Reshaping an antibody against a bacterial DUF3247 protein

The target was a bacterial DUF3247 domain-containing protein, or possibly one domain of it: MDNVTAYAALVREMDALRQAPAQALLARVDGPAQVCVLERDDGPLELEIHVRWHDAGRTALRLEGHARGGSTWSHEHLQETLVLPLKDLK

The starting binder was an antibody Fv: VH: EVQLVESGGGLVQPGGSLRLSCAASGFTFSDYDMNWVRQAPGKGLEWVSWINDNGILAYYADSVKGRFTISRDNAKNSLSLQMNSLRDEDTAVYYCARGTLLDGALYMDVWGQGTTVTVSS VL: DIQMTQSPSSVSASVGDRVTITCRASQGIEKNLAWYQQKPGKAPKFLIYAASNLHSGVPSRFSGSGSGTDFTLTISSLQPEDFATYYCLQPNKLPETFGGGTKVEIK

Co-folded model of the target and the binder:
Amino acid sequence: MDNVTAYAALVREMDALRQAPAQALLARVDGPAQVCVLERDDGPLELEIHVRWHDAGRTALRLEGHARGGSTWSHEHLQETLVLPLKDLK
Amino acid sequence: EVQLVESGGGLVQPGGSLRLSCAASGFTFSDYDMNWVRQAPGKGLEWVSWINDNGILAYYADSVKGRFTISRDNAKNSLSLQMNSLRDEDTAVYYCARGTLLDGALYMDVWGQGTTVTVSS
Amino acid sequence: DIQMTQSPSSVSASVGDRVTITCRASQGIEKNLAWYQQKPGKAPKFLIYAASNLHSGVPSRFSGSGSGTDFTLTISSLQPEDFATYYCLQPNKLPETFGGGTKVEIK
């Protein structure tokens, strides 16, 4: 999978999670990551999204996204971070 | 003067319910996160619950999750703890405490005097 | 959850003694640690935040140090009003957790 398609998939899943109710996001904080496996012609793409506190002051949450895929000759690992201030949650 | 005053403690049977209140004065209540902390007789301090300043998020100790509900009314400067399905191990003095952002973390800097909850047959 | 292990559980000391209390976190908490003093029948009193910063009005004989997992509270010269139980608290991650307490009592 090229990095553009993998990154787009990761961002789409992270954006969907960003839109979740604040209580649903809190339930995931420091818990099991959200894992999604997309089957593709060139192998599976694994998306893994963690929800963590961004700061010890509890002013924002942080989504940490990972996209992993690969062939026998290459292994991809893309990362993205989104900071969600509590004042912006619904 | 900054002040927190708890009320609503009392004697209750196992399985019963009780609602604690905490009245805040001397500061802008809506600017602060709030906590409940309890202390069983002869035991140490146990953090119970936290609610953020606008009340949209709350978090609970595993020992009370699903039975206790923290809430706040910023218009009335009040914090509440609804306690359901009470057990003997919930017997404690309950404190409300103000969460203040200091040096990048939240610290409980102001405490009430506590209110006593006794769960007994 | 982050476990906080306090030691000793109690200490017998005389006025004028130097007392050191330790607190160990099961995970790194940076400097995000508080110390509280509690006397019987009273609410805890906030002493120290961020491991080493004295709260307003706390006497200078109290000091704190540490970062990561290992923290200490020191009373340089114990006074009669310092006989109390001391608790550490990590507010770094929910659930917040207290140490088990250290009772400082008259020898």

Antibody residues are marked HC (heavy chain) or LC (light chain) and numbered sequentially along each chain; unmarked residues belong to the target. All structures and binding outcomes here were computed, and none was measured in an experiment.

The site had two parts. On a helical patch, HC Ile56, HC Leu57 and HC Tyr59 of the CDR-H2 loop covered Ala22, Leu26, Leu86 and nearby Lys90. Beside it, the target loop carrying Ala56, Gly57 and Arg58 met CDR-H3 and CDR-L3. Arg58 formed a salt bridge with LC Glu96, while HC Trp50 lay against both that arginine and the strand residue Trp53.

The first step combined HC p.Ile56Asn with HC p.Leu106Gln in CDR-H3. The isoleucine had rested on Ala22 and Lys90, the leucine on Gly57 and Arg58. Predicted affinity increased, and both changes were kept. HC Asn56 only brushed the helical patch, while HC Gln106 preserved the leucine's contacts and added a hydrogen bond to the Gly57 backbone. An exposed loop backbone is a natural partner for an amide, so that bond may have helped, though neither change was tested alone.

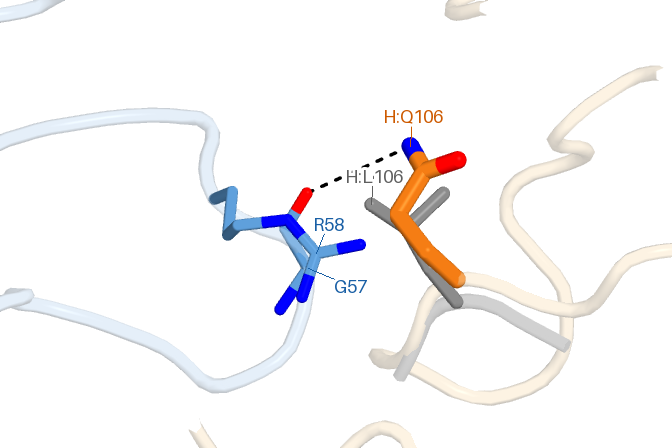
HC p.Leu106Gln beside Gly57 and Arg58, with the old side chain in gray, the new one in orange and target residues in blue. Throughout, dashed lines are the polar contacts of just the one model drawn; the text counts only contacts that most of the models share.

Next, HC p.Trp50Glu replaced the CDR-H2 ring that lay against Trp53 and Arg58. The modelled interaction got much weaker, and the change was dropped. The antibody could no longer be placed reliably on the target. An acid might seem a good partner for arginine, but the broad face of tryptophan probably gave support that glutamate could not.

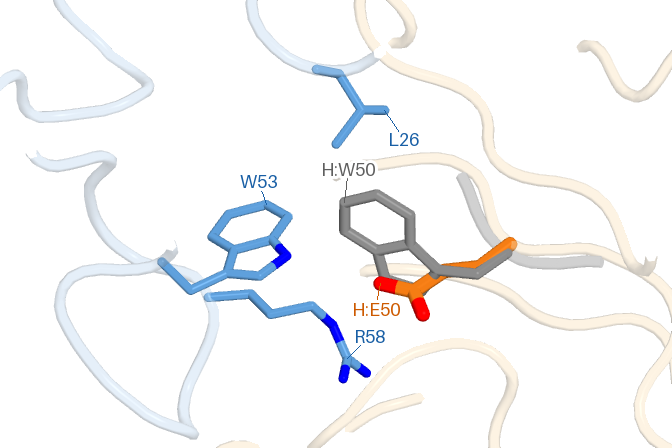
HC p.Trp50Glu overlaid on the earlier design's pose, with Leu26, Trp53 and Arg58.

The third step paired the reversal HC p.Asn56Ile with HC p.Ala105Thr in CDR-H3. The asparagine had grazed Ala22, Gln23, Leu86 and Leu89, and the alanine had sat against Ala56. This variant was predicted to bind more weakly than the best design so far and was set aside. Isoleucine packed against Ala22, Leu89 and Lys90, but threonine only skimmed Ala56 and Gly57. The cost could have come from losing the amide, from fitting a branched residue against the target loop, or from both.

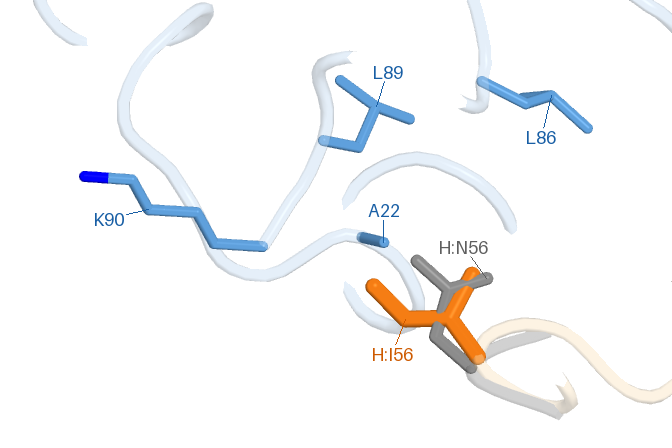
HC p.Asn56Ile among Ala22, Leu86, Leu89 and Lys90.

Then came HC p.Ala58Val with LC p.Leu94Asn. The alanine's backbone, in CDR-H2, had hydrogen-bonded to Gln23, and the CDR-L3 leucine had leaned on Arg58. Predicted affinity decreased sharply, so neither was kept. With no trustworthy pose, there were no new contacts to read. Valine may have disturbed the loop backbone, or asparagine may have removed nonpolar cover from the arginine.

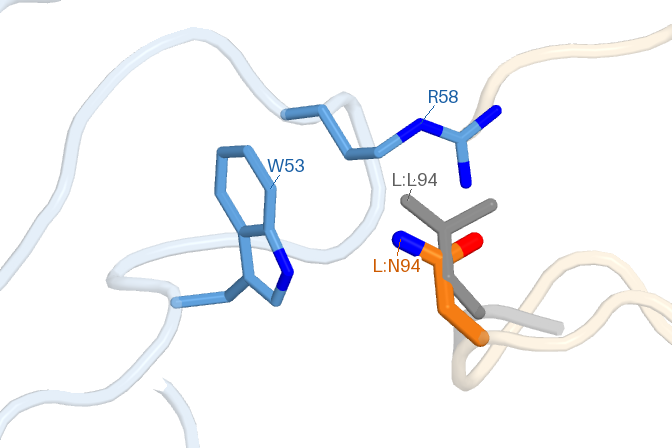
LC p.Leu94Asn overlaid on the earlier design's pose, near Trp53 and Arg58.

The fifth step, HC p.Leu57Ala, shortened a side chain that had packed against Ala22, Leu26 and Leu86. It was predicted to stabilize the complex and became part of the best design so far. Alanine made only glancing contact with Gln23, Leu26 and Leu86, while LC Leu94 gained contact with Trp53. In this design, neighboring HC Asn56 packed against Ala22 and hydrogen-bonded to the backbones of Leu86 and Leu89. Removing bulk probably let the asparagine settle into place.

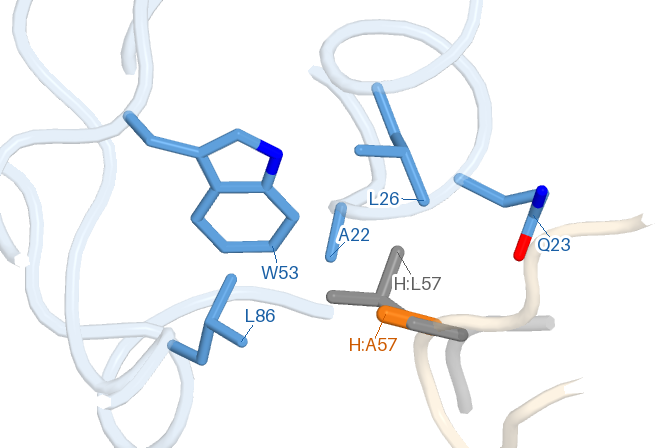
HC p.Leu57Ala with Ala22, Gln23, Leu26, Trp53 and Leu86.

In the sixth step, HC p.Ala57Leu came with HC p.Gln106Asp. The alanine had lightly touched the helical patch, and the glutamine had lain along Gly57 and Arg58, bonding to the Gly57 backbone. The pair made the modelled interaction far weaker and was discarded. Leucine reached Leu26 and Trp53, and aspartate formed a salt bridge with Arg58 and a backbone hydrogen bond with Ala56. However, the glutamine's bond was gone, and HC Asn56 lost its hold on Ala22, Leu86 and Leu89. The new charge pair apparently could not cover those losses.

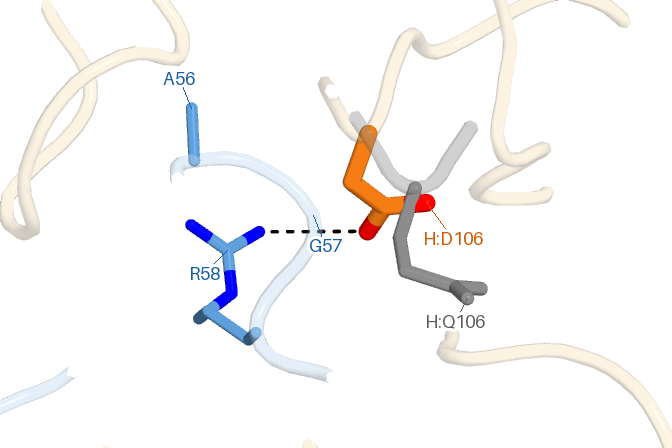
HC p.Gln106Asp beside Ala56, Gly57 and Arg58.

HC p.Ala57Leu was then tried with LC p.Asn92His in CDR-L3. Both old residues had made only faint contact, the alanine with the helical patch and the asparagine with Ala56. Predicted affinity decreased, and the best design so far stood. Histidine stayed just as peripheral, while leucine regained Ala22, Leu26 and Leu86. HC Asn56 again lost its packing and hydrogen bonds, suggesting that the leucine made its contacts at its neighbor's expense.

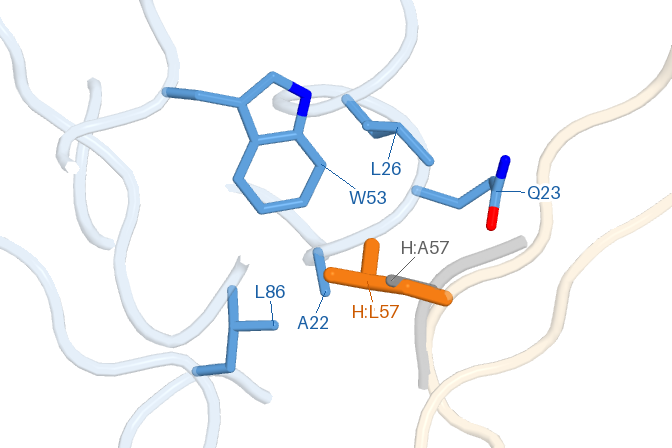
HC p.Ala57Leu with Ala22, Gln23, Leu26, Trp53 and Leu86.

The eighth step made adjacent changes in CDR-H2, HC p.Asn52Phe and HC p.Asp53Glu. The asparagine had just reached Leu86, and the aspartate had no consistent target partner. The result was predicted to bind more tightly, and both changes were carried forward. HC Phe52 packed against Leu86 and Lys87, while HC Glu53 still found no lasting contact. An aromatic ring suits a leucine and the hydrocarbon stem of a lysine, making phenylalanine the likelier contributor, although the changes were never separated.

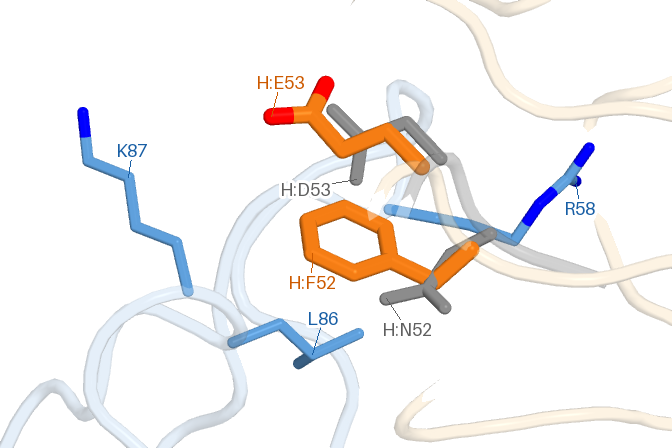
HC p.Asn52Phe and HC p.Asp53Glu, shown with Arg58, Leu86 and Lys87.

HC p.Asn56Tyr followed, together with LC p.Asn32Arg in CDR-L1. HC Asn56 had touched Ala22 and bonded to the Leu86 and Leu89 backbones, whereas LC Asn32 had grazed Ala56. These changes were predicted to destabilize the complex severely and were left behind. Arginine packed against Ala56, but tyrosine hardly reached Ala22 and Gln23. HC Tyr59 also came off Leu26, and Gly57 lost its packing with HC Leu101 and its bond with HC Gln106. Such scattered losses suggest that the added bulk shifted the whole antibody.

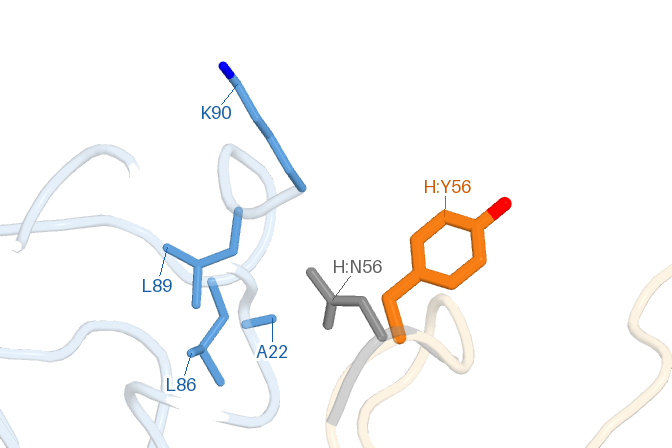
HC p.Asn56Tyr among Ala22, Leu86, Leu89 and Lys90.

The tenth step introduced HC p.Ala57Tyr and HC p.Ala58Arg. The first alanine had skimmed Ala22, Gln23, Leu26 and Leu86, and the second had bonded to Gln23 through its backbone. Predicted affinity fell steeply, and both alanines stayed. No dependable pose emerged, so contacts could not explain the result, though crowding by two large side chains was plausible.

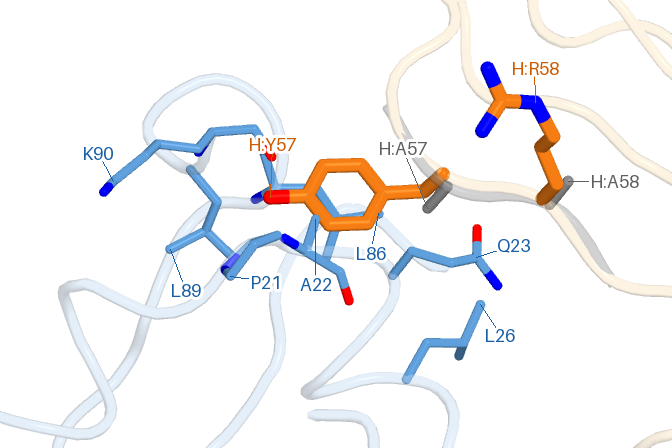
HC p.Ala57Tyr and HC p.Ala58Arg overlaid on the earlier design's pose, near Ala22, Gln23, Leu26, Leu86 and Leu89.

HC p.Ala57Tyr was also paired with HC p.Tyr59His, replacing the lightly touching alanine and a tyrosine that had rested on Leu26. This design was predicted to bind far more weakly and was not adopted. HC Tyr57 packed across Ala22, Leu26, Leu86 and Leu89 and bonded to the Leu86 and Leu89 backbones, while HC Ala105 gained contact with Ala56. Yet HC Asn56 lost its packing and bonds, and histidine had no steady contact. The new tyrosine seemed largely to take over its neighbor's partners, and losing the old tyrosine may have added to the cost.

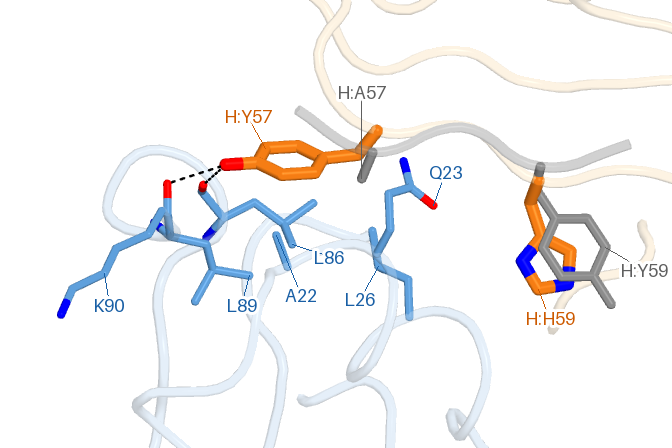
HC p.Ala57Tyr and HC p.Tyr59His with Ala22, Gln23, Leu26, Leu86, Leu89 and Lys90.

The twelfth step, LC p.Leu94Glu, put an acid where leucine had lain against Arg58. The modelled interaction became much weaker, so leucine remained. Glutamate packed against Trp53 and Arg58, hydrogen-bonded to the former and formed a salt bridge with the latter, none of which explained the drop. Arg58 already had a partner in LC Glu96, and burying another acid nearby may have cost more in lost hydration and repulsion than it returned. A preference for nonpolar character would also fit the earlier asparagine variant.

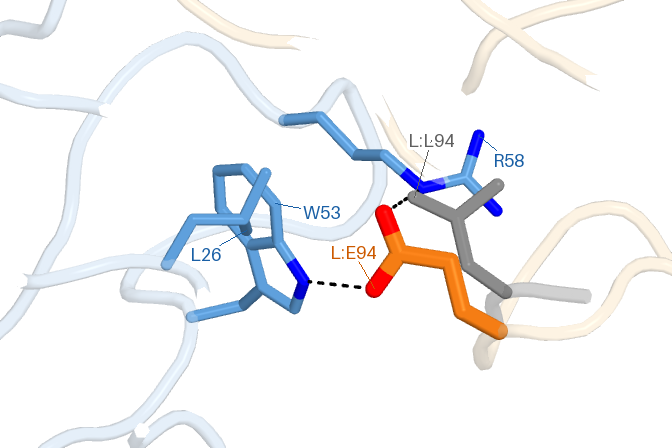
LC p.Leu94Glu near Leu26, Trp53 and Arg58.

Next were HC p.Phe52Leu and HC p.Ala57Pro. The phenylalanine had covered Leu86 and Lys87, and the alanine had brushed the helical patch. A large decrease in predicted affinity ruled the pair out. Leucine held only Leu86, proline packed against Ala22, Gln23 and Leu26, and HC Ala105 picked up Ala56. Once more HC Asn56 lost its packing and bonds. Proline's rigid ring may have reshaped the loop, compounding the shorter reach of leucine.

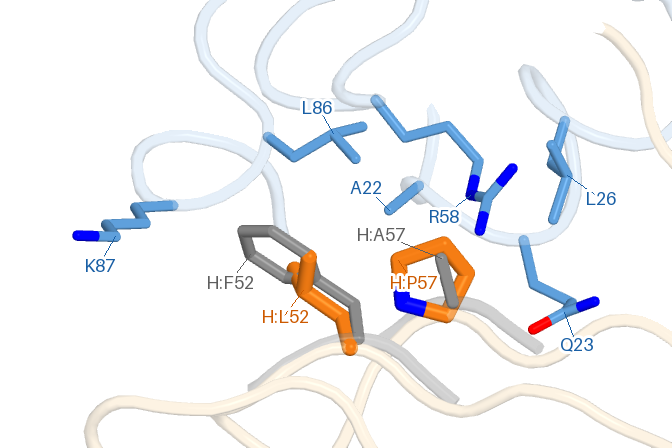
HC p.Ala57Pro and HC p.Phe52Leu with Ala22, Gln23, Leu26, Arg58, Leu86 and Lys87.

The fourteenth step joined HC p.Asp33Thr in CDR-H1 with HC p.Asn56Phe. The aspartate had grazed Gly57, while the asparagine had engaged Ala22 and the Leu86 and Leu89 backbones. Together they were predicted to destabilize the complex greatly, and neither was retained. Threonine found no steady partner, and phenylalanine lay on Gln23. HC Ala57 and HC Ala105 gained some packing, but HC Phe52 lost Lys87, HC Ala58 lost Gln23 and HC Tyr59 lost Leu26. As with tyrosine, a large ring probably could not stand in for a compact amide.

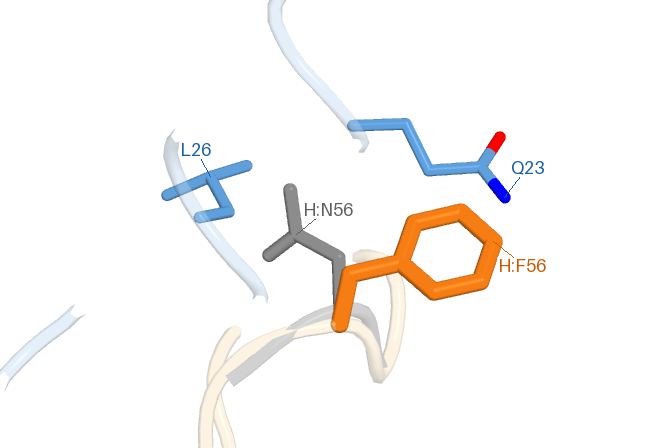
HC p.Asn56Phe near Gln23 and Leu26, with the earlier binder overlaid on the new pose.

Another step combined HC p.Ala58Asn and HC p.Tyr59Leu. The alanine's backbone had bonded to Gln23, and the tyrosine had rested on Leu26. Predicted affinity was essentially unchanged, and the best design so far stayed as it was. Asparagine kept the backbone bond and added a side-chain bond to Gln23, while leucine made no lasting contact. A gain and a loss may have cancelled, or neither may have mattered much.

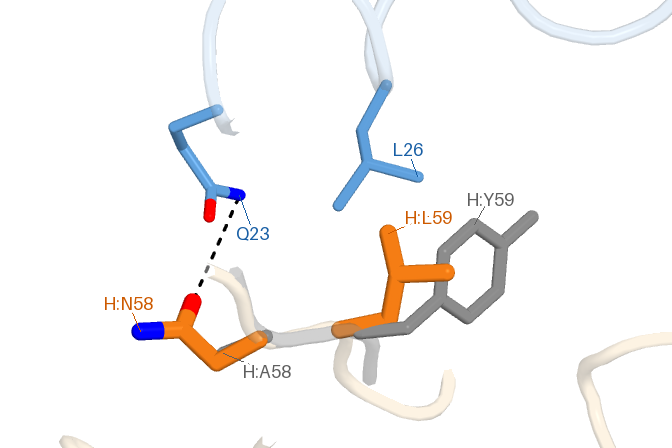
HC p.Ala58Asn and HC p.Tyr59Leu beside Gln23 and Leu26.

The best design overall came from the eighth step and carried HC p.Asn52Phe, HC p.Asp53Glu, HC p.Ile56Asn, HC p.Leu57Ala and HC p.Leu106Gln, with the light chain unchanged. It was predicted to bind far more tightly than the start, with a confidently modelled interface.

Its sequence was: VH: EVQLVESGGGLVQPGGSLRLSCAASGFTFSDYDMNWVRQAPGKGLEWVSWIFENGNAAYYADSVKGRFTISRDNAKNSLSLQMNSLRDEDTAVYYCARGTLLDGAQYMDVWGQGTTVTVSS VL: DIQMTQSPSSVSASVGDRVTITCRASQGIEKNLAWYQQKPGKAPKFLIYAASNLHSGVPSRFSGSGSGTDFTLTISSLQPEDFATYYCLQPNKLPETFGGGTKVEIK

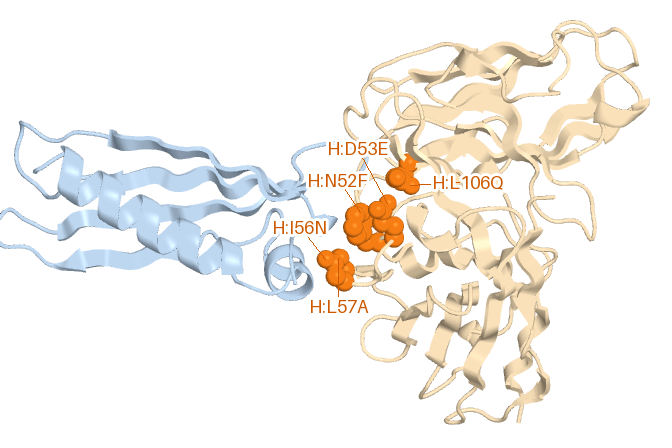
The whole final complex, with the target in pale blue, the binder in pale orange and side chains that differ from the start as orange spheres.

At the target loop, the predictions favored surrounding Arg58 with an aromatic face at HC Trp50, a nonpolar side chain at LC Leu94, a backbone hydrogen bond from LC Pro91 and a salt bridge from LC Glu96. Gly57 was held by HC Leu101, the HC Gly104 backbone and the amide of HC Gln106. Extra acids around Arg58 were best avoided: predicted affinity fell sharply with one at HC 50 or LC 94, and in a paired change at HC 106.

On the helical patch, the predictions favored an aromatic ring at HC 52 over Leu86 and Lys87, a compact asparagine at HC 56 to bond with the target backbone, and a small alanine at HC 57 to leave it room. HC 58 held Gln23 through its backbone and HC Tyr59 covered Leu26, though that pair tolerated asparagine and leucine together. Designs with rings at HC 56, or with leucine, tyrosine or proline at HC 57, were all predicted to bind more weakly, even when the new side chain itself touched more of the target.